Nanobody design against a YopX domain-containing protein

The target is a YopX protein domain-containing protein from a Bacteroidales bacterium.

Target sequence: MEKLISWKRGIFSRTYTFYSNSLEIGFLKIGAWSNNAKGSINGKEYEFITKGLFKQETSIIDCKISSIVGTIIYNSWKSKAIIKLVDGTEYNWQYTNFWHTKWSLNKELYFINYKGSCFKGEIVSYISDELLIISGLFISNYYSQKNAAAAVT

Starting nanobody, numbered sequentially along the chain: QVQLQESGGGLVQAGGSLRLSCAASGSGLRVLVMGWYRQAPGKQRELVAAIFSSGSTIYANSVKGRFTISRDNAANTVYLQMNSLKPEDTAVYYCNVLAALRGGPQPAYWGQGTQVTVSS

Predicted complex (target, then binder):
């Protein structure tokens, strides 16, 4: 059965809140001066630590075991990313429409589909993995911040 | 156990049409995602189209506007209508199905493949 999740974020908030059946189930909180973040769904907690200047990578840390469980590698020219888990599994992240209001994370037919804006949206997941669900929103925020910075310069 | 039955391939002239079908069967089967991949000689397998239980679809850029994916939920069957075929569409087309069995793991199942050949 697919999972249906929504998110909301206030105009001045750095915190996305996740909902299922109108019940708050978690969050993604973006750091004030970095692309670092902390996220949780159903009590499973992860940290996202981004390093590098021009070629950035994000390490995903499982907070309960204090270990890296995955890495996000970005292709900024194409606005794409790859999530590599420590077991060798890889997921592709990409926008699925021209306006960048829809995106997906997938391995073969294992999809998590997102649609929305920076303030609210919906997730239809065919993967039962909280880390991946959070990561798909994290990457969209990463590119939204990067695109906003490019527009100012 | 899930069984996939593919049909509809063959040889066609450029500009022609073909319709692929793939029926999934199995006890306690709940089909979540259905779609097609293709593989031309010497190339990697690539996603052509997918259709989700929600009714949403995704297409490769190379086939947008020419190919249409649809599904018959009662028959657990996915169809790929391929119009305006080009020689570049020549490949083996593989049905792919993501399904749940009695609430267990959601394994992916692959068909045997069907050859599509588009002559110029």

All structures and binding outcomes here are computed predictions, not measurements.

1. The first candidate carries Phe52→Tyr in the nanobody's CDR2, where the phenyl ring rests against the target's Phe111, Asn113 and Tyr126. The mutation is predicted to destabilize the complex, so the starting sequence remains the working design. No reliable binding mode emerges; perhaps the site has no room or partner for the added hydroxyl.

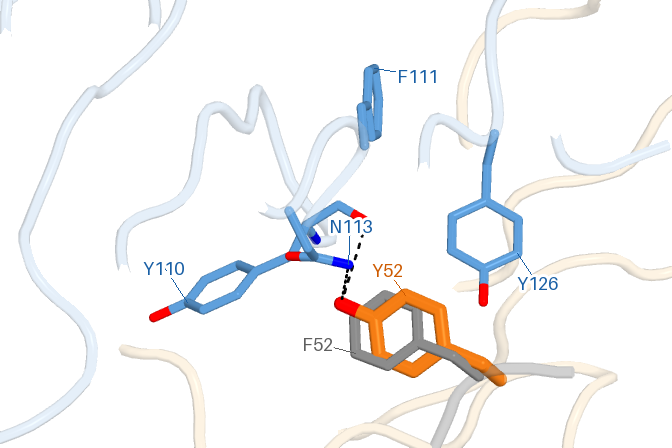
Phe52→Tyr beside the target's Tyr110, Phe111, Asn113 and Tyr126, with the old side chain gray, the new one orange and target residues blue. The close-ups each come from a single predicted structure, whose polar contacts are dashed; the description keeps to bonds found in a majority of the models.

2. Phe52→Met replaces the same ring, together with Ala108→Ser in CDR3, where the alanine touches the target's Tyr110 and hydrogen-bonds to it through the backbone. Together they are predicted to destabilize the complex, and are dropped. The placement is uncertain. Flexible methionine may be a poor substitute for a flat ring, though the serine could also contribute.

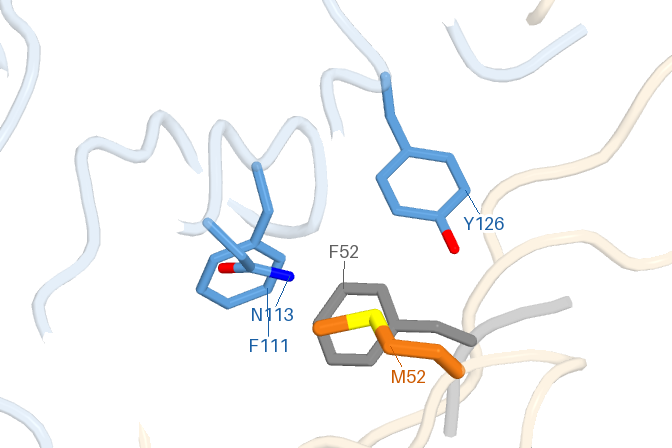
Phe52→Met with the target's Phe111, Asn113 and Tyr126.

3. Phe52→Thr puts a small, branched residue in place of the ring lying against the target's Phe111 and Tyr126. Destabilization is predicted, and phenylalanine stays. There is no dependable model of the contacts, but threonine is probably too short to span both aromatic neighbors.

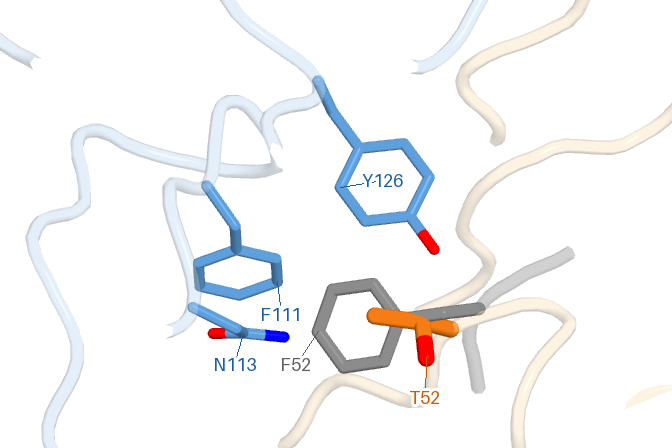
Phe52→Thr near the target's Phe111, Asn113 and Tyr126.

4. This candidate combines Phe52→Glu, at the same aromatic site, with Gln106→His in CDR3, where the glutamine's backbone hydrogen-bonds to the target's Tyr110. The pair is predicted to destabilize the complex and is set aside. The nanobody finds no definite position. Burying a carboxylate among aromatic rings would be costly, although the histidine's share is unknown.

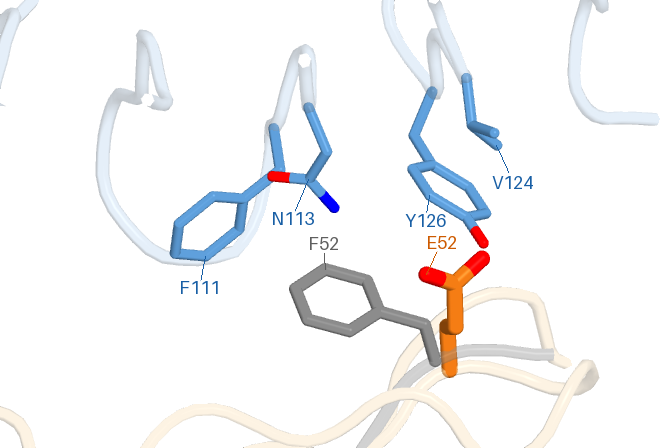
Phe52→Glu overlaid on the earlier pose, with the target's Phe111, Asn113, Val124 and Tyr126.

5. Ala108→Gln lengthens the CDR3 residue whose methyl group and backbone meet the target's Tyr110. This is predicted to stabilize the complex greatly, and it becomes the working design. The glutamine lies along the target's Leu109 and Tyr110, hydrogen-bonding to its Glu108 and to the backbone of Leu109, while the nanobody's framework Arg45 gains a salt bridge to that glutamate. The alanine's backbone bond is gone, but an amide able to reach this loop's polar groups apparently more than compensates.

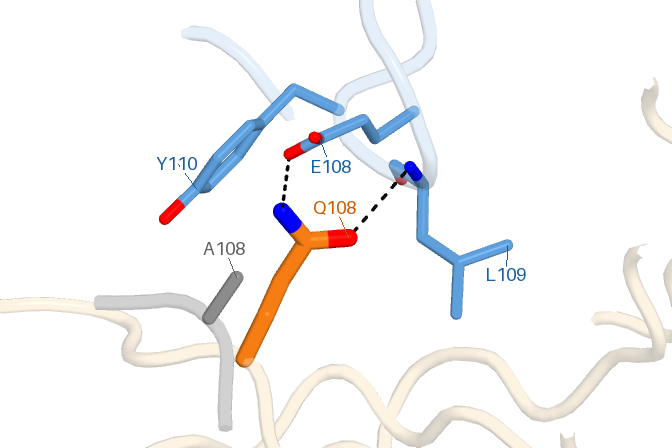
Ala108→Gln alongside the target's Glu108, Leu109 and Tyr110.

6. Val33→Gly removes a CDR1 side chain touching the target's Leu109 and Tyr126, while Gln108→Leu replaces the amide bonded to the target's Glu108 and Leu109. The prediction is strong destabilization, and neither is kept. No trustworthy arrangement results. Glycine could leave a cavity and leucine cannot make side-chain hydrogen bonds, so either may be responsible.

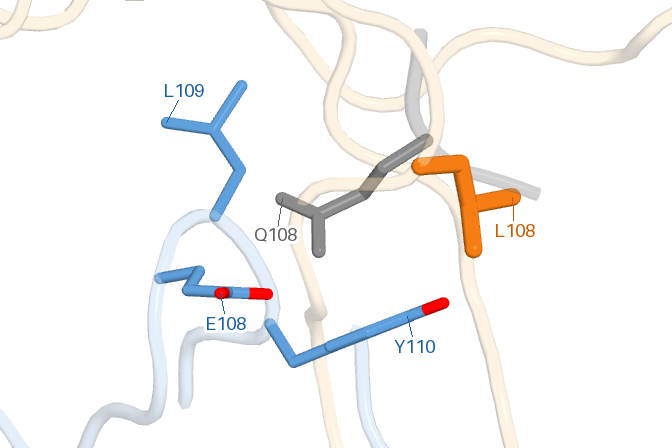
Gln108→Leu superimposed on the earlier pose, with the target's Glu108, Leu109 and Tyr110.

7. Leu101→Met alters a CDR3 residue with no persistent target contact. Predicted stability is essentially unchanged, and the working design keeps leucine. Methionine does not engage the target either, which probably explains the indifference. The nanobody's Arg30 loses its contact with the target's Met1 at no evident cost.

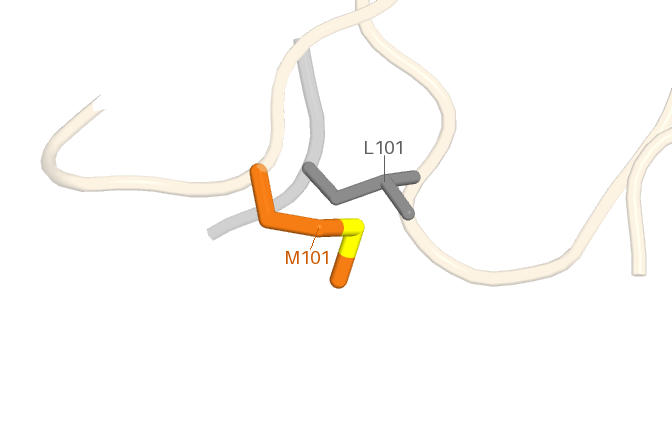
Leu101→Met, with no target residue near enough to draw.

8. Met34→Val changes a CDR1 residue that only grazes the target's Leu109, and Ile58→Phe a CDR2 residue lying against its Thr96 and Phe111. The complex is predicted to be about as stable, so neither is adopted. Both new residues keep their predecessors' contacts. Elsewhere, the nanobody's Tyr37 and Leu47 meet the target's Leu109 and its Ser53 backbone bonds to the target's Tyr126, but its Tyr37 and Arg45 release the target's Glu108. These gains and losses may cancel.

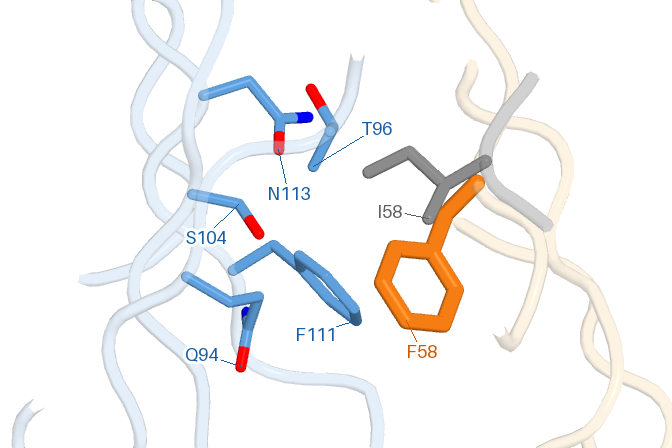
Ile58→Phe among the target's Gln94, Thr96, Ser104, Phe111 and Asn113.

9. Gln106→Asp shortens and charges the CDR3 residue that holds the target's Tyr110 through its backbone. It is predicted to stabilize the complex and joins the working design. The backbone bond survives, and the aspartate adds a hydrogen bond to the main chain of the target's Met1. A short carboxylate is a good acceptor, which plausibly suits this amino-terminal position.

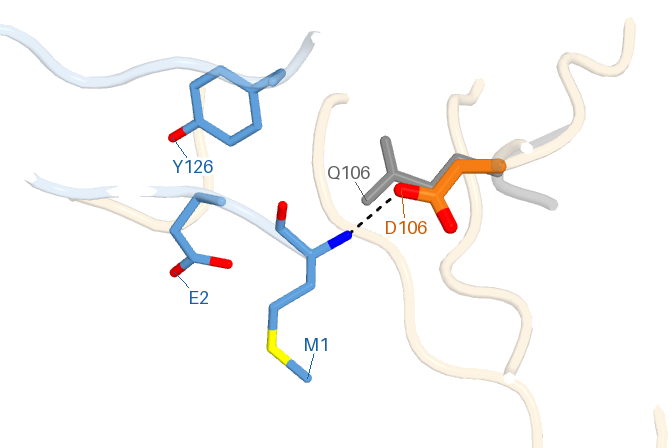
Gln106→Asp with the target's Met1, Glu2 and Tyr126.

10. Ser53→Thr adds a methyl group to a CDR2 residue that hydrogen-bonds to the target's Glu2 and Tyr126. No appreciable change in stability is predicted, and serine stays. The threonine only brushes those two residues, while the nanobody's Ala50 gains contact with the target's Phe111, possibly offsetting the lost bonds.

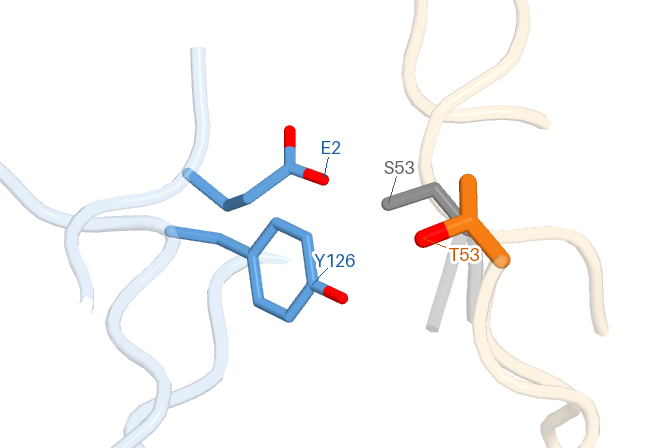
Ser53→Thr next to the target's Glu2 and Tyr126.

11. Ser53→Thr, at the position bonded to the target's Glu2 and Tyr126, now comes with Ser54→Thr, where the serine scarcely reaches Tyr126. This candidate is predicted to stabilize the complex, and both mutations are carried forward. Thr53 hydrogen-bonds to both partners, leans on Glu2 and adds a backbone bond to Tyr126, while Thr54 meets the target's Val124. Since Thr53 alone is neutral, Thr54 makes the difference, alone or in cooperation, perhaps by steadying the loop with a small hydrophobic contact.

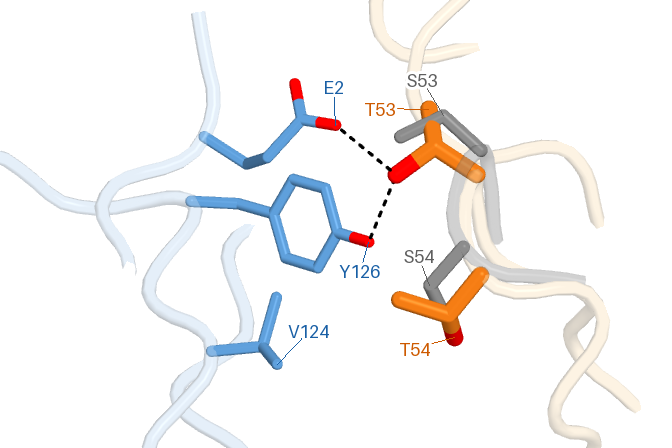
Ser53→Thr and Ser54→Thr with the target's Glu2, Val124 and Tyr126.

12. Two CDR1 mutations follow: Leu32→Gln, where leucine sits against the target's Tyr126, and Gly35→Thr, where glycine is only just in reach of its Leu109. A large destabilization is predicted, and both are discarded. The binding mode is unresolved. Glutamine may cover the aromatic ring less well, or threonine may crowd the space that glycine leaves open.

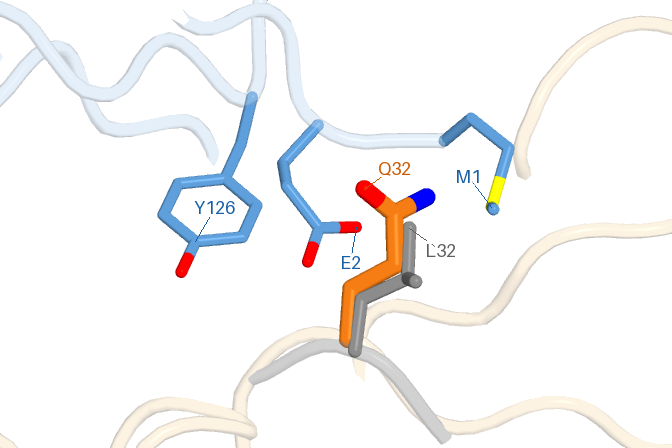
Leu32→Gln placed on the earlier pose, with the target's Met1, Glu2 and Tyr126.

13. Thr53→Ser trims the residue bonded to the target's Glu2 and Tyr126, and Ile58→Pro replaces the side chain covering its Thr96 and Phe111. They are predicted to destabilize the complex substantially, so the working design stands. Serine retains the hydrogen bonds but no longer leans on Glu2, and proline makes no lasting contact. Proline seems the likelier cause, since it also removes a backbone NH and can distort a strand, but it is not tested alone.

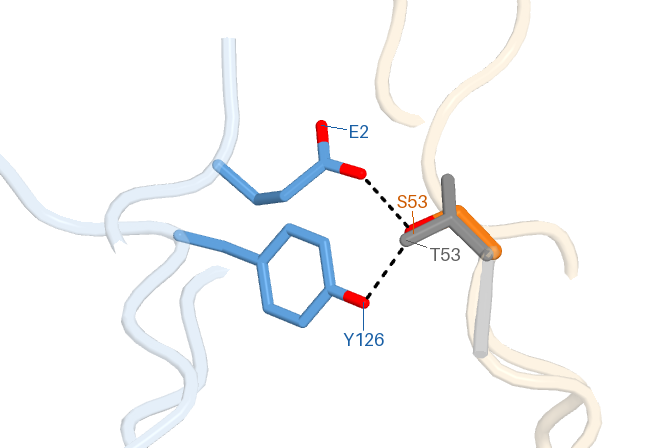
Thr53→Ser beside the target's Glu2 and Tyr126.

14. Arg30→Asp reverses the charge of a CDR1 residue that, in the working design, touches the target's Met1 and forms a salt bridge with its Glu2. This is predicted to destabilize the complex severely and is not retained. No convincing pose is found. Repulsion from Glu2 is a reasonable explanation, possibly compounded by the nanobody's Asp106 near the same terminus.

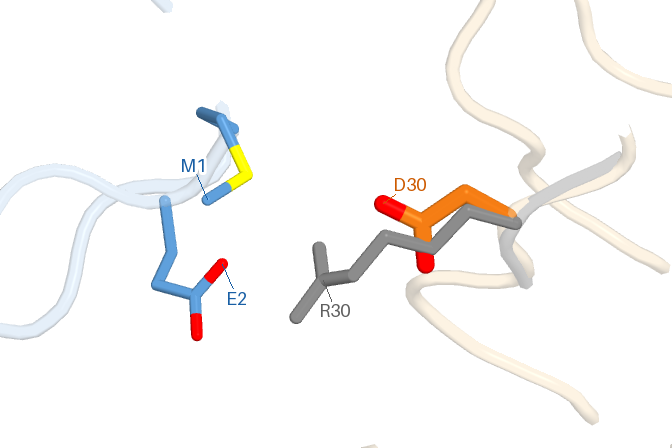
Arg30→Asp overlaid on the earlier pose, with the target's Met1 and Glu2.

15. Thr53→Leu removes the hydroxyl serving the target's Glu2 and Tyr126, while Leu98→Trp enlarges a CDR3 residue nestled against its Leu109 and Tyr110. The candidate is dropped, with marked destabilization predicted. Its contacts cannot be assigned reliably. Leucine may fit poorly beside a carboxylate, and the indole may be too bulky for its site.

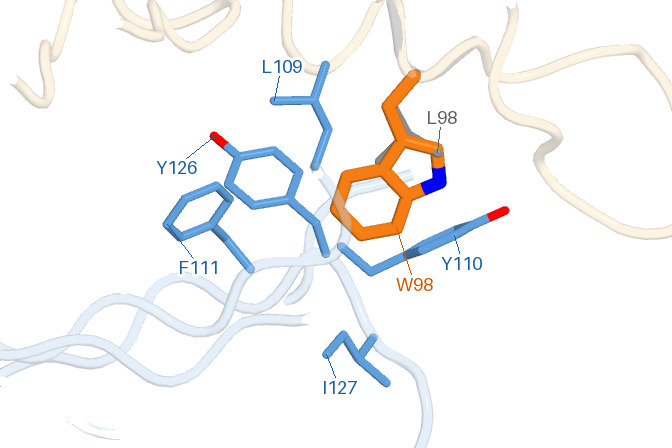
Leu98→Trp superimposed on the earlier pose, with the target's Leu109, Tyr110, Phe111, Tyr126 and Ile127.

16. Val33→Pro and Leu98→Ala change two residues that share the target's Leu109, the valine also touching its Tyr126 and the leucine its Tyr110. The predicted destabilization is large, and the working design keeps both originals. The docking is uncertain. Alanine would leave hydrophobic surface uncovered and proline could strain CDR1, but their effects cannot be separated.

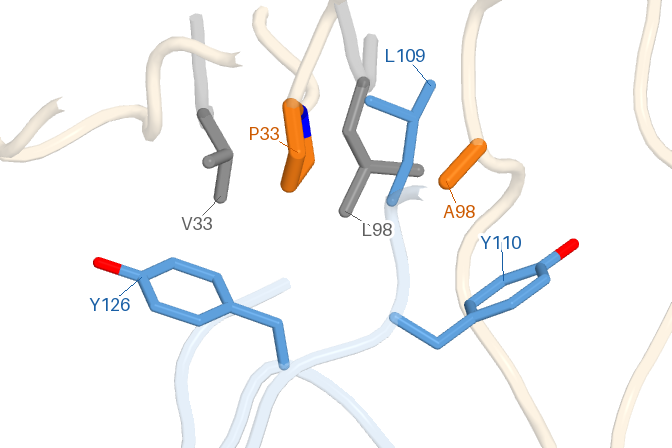
Val33→Pro and Leu98→Ala with the target's Leu109, Tyr110 and Tyr126.

17. Met34→Phe, at the fringe of the target's Leu109, accompanies Phe52→Trp, at the site formed by its Phe111, Asn113 and Tyr126. These are predicted to destabilize the complex greatly and are left behind. No well-defined interface emerges. As with tyrosine, a larger ring at position 52 may not fit, though Phe34 could also disturb the nanobody's core.

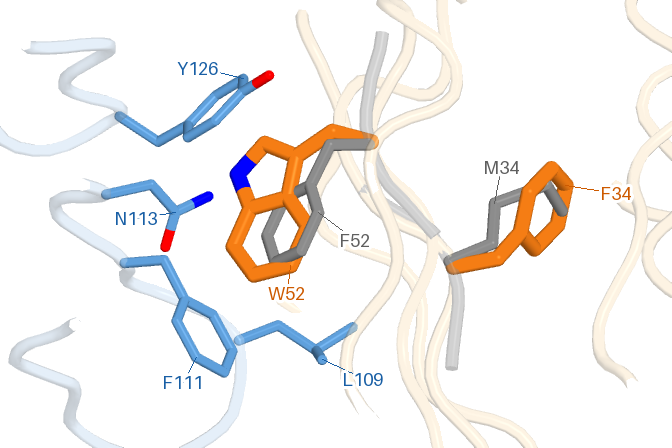
Phe52→Trp and Met34→Phe placed on the earlier pose, with the target's Leu109, Phe111, Asn113 and Tyr126.

18. Arg30→Lys keeps the positive charge on the residue that meets the target's Met1 and Glu2. It is predicted to leave stability about the same, so arginine stays. Lysine makes no steady contact, which suggests that the salt bridge is dispensable and that aspartate's penalty comes from something it introduces, such as negative charge.

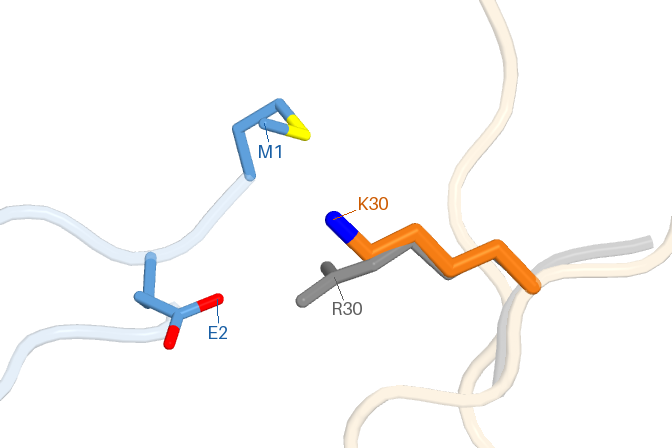
Arg30→Lys near the target's Met1 and Glu2.

The best design carries Ser53→Thr, Ser54→Thr, Gln106→Asp and Ala108→Gln. Its interface is modelled with confidence, and the complex is predicted to be far more stable than at the start.

Final sequence: QVQLQESGGGLVQAGGSLRLSCAASGSGLRVLVMGWYRQAPGKQRELVAAIFTTGSTIYANSVKGRFTISRDNAANTVYLQMNSLKPEDTAVYYCNVLAALRGGPDPQYWGQGTQVTVSS

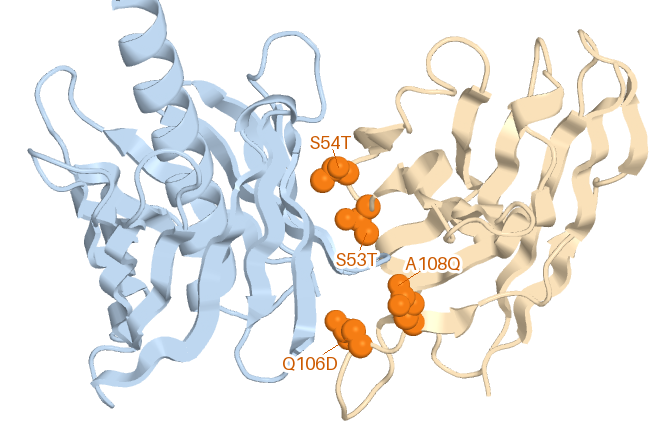
The final complex, with the target pale blue, the nanobody pale orange and the mutated side chains as orange spheres.

The predictions favor a hydrophobic center over the target's Leu109, Tyr110, Phe111 and Tyr126, supplied by the nanobody's Leu32, Val33, Phe52, Ile58 and Leu98. Position 52 appears to need phenylalanine, since every candidate replacing it fares worse. Support for the others comes only from paired mutations, and position 58 also seems to accept phenylalanine.

Around that center, the predictions favor polar groups that reach specific partners. Glutamine at nanobody position 108 gives the largest gain, engaging the target's Glu108 loop alongside framework Tyr37, Arg45 and Trp110. Aspartate at 106 suits the target's Met1 backbone, a small hydroxyl residue at 53 its Glu2 and Tyr126, and threonine at 54 its Val124. Position 30 takes arginine or lysine. The predictions argue against aspartate there and, less conclusively, against proline at 33 or 58 and large changes of size or polarity in the hydrophobic center.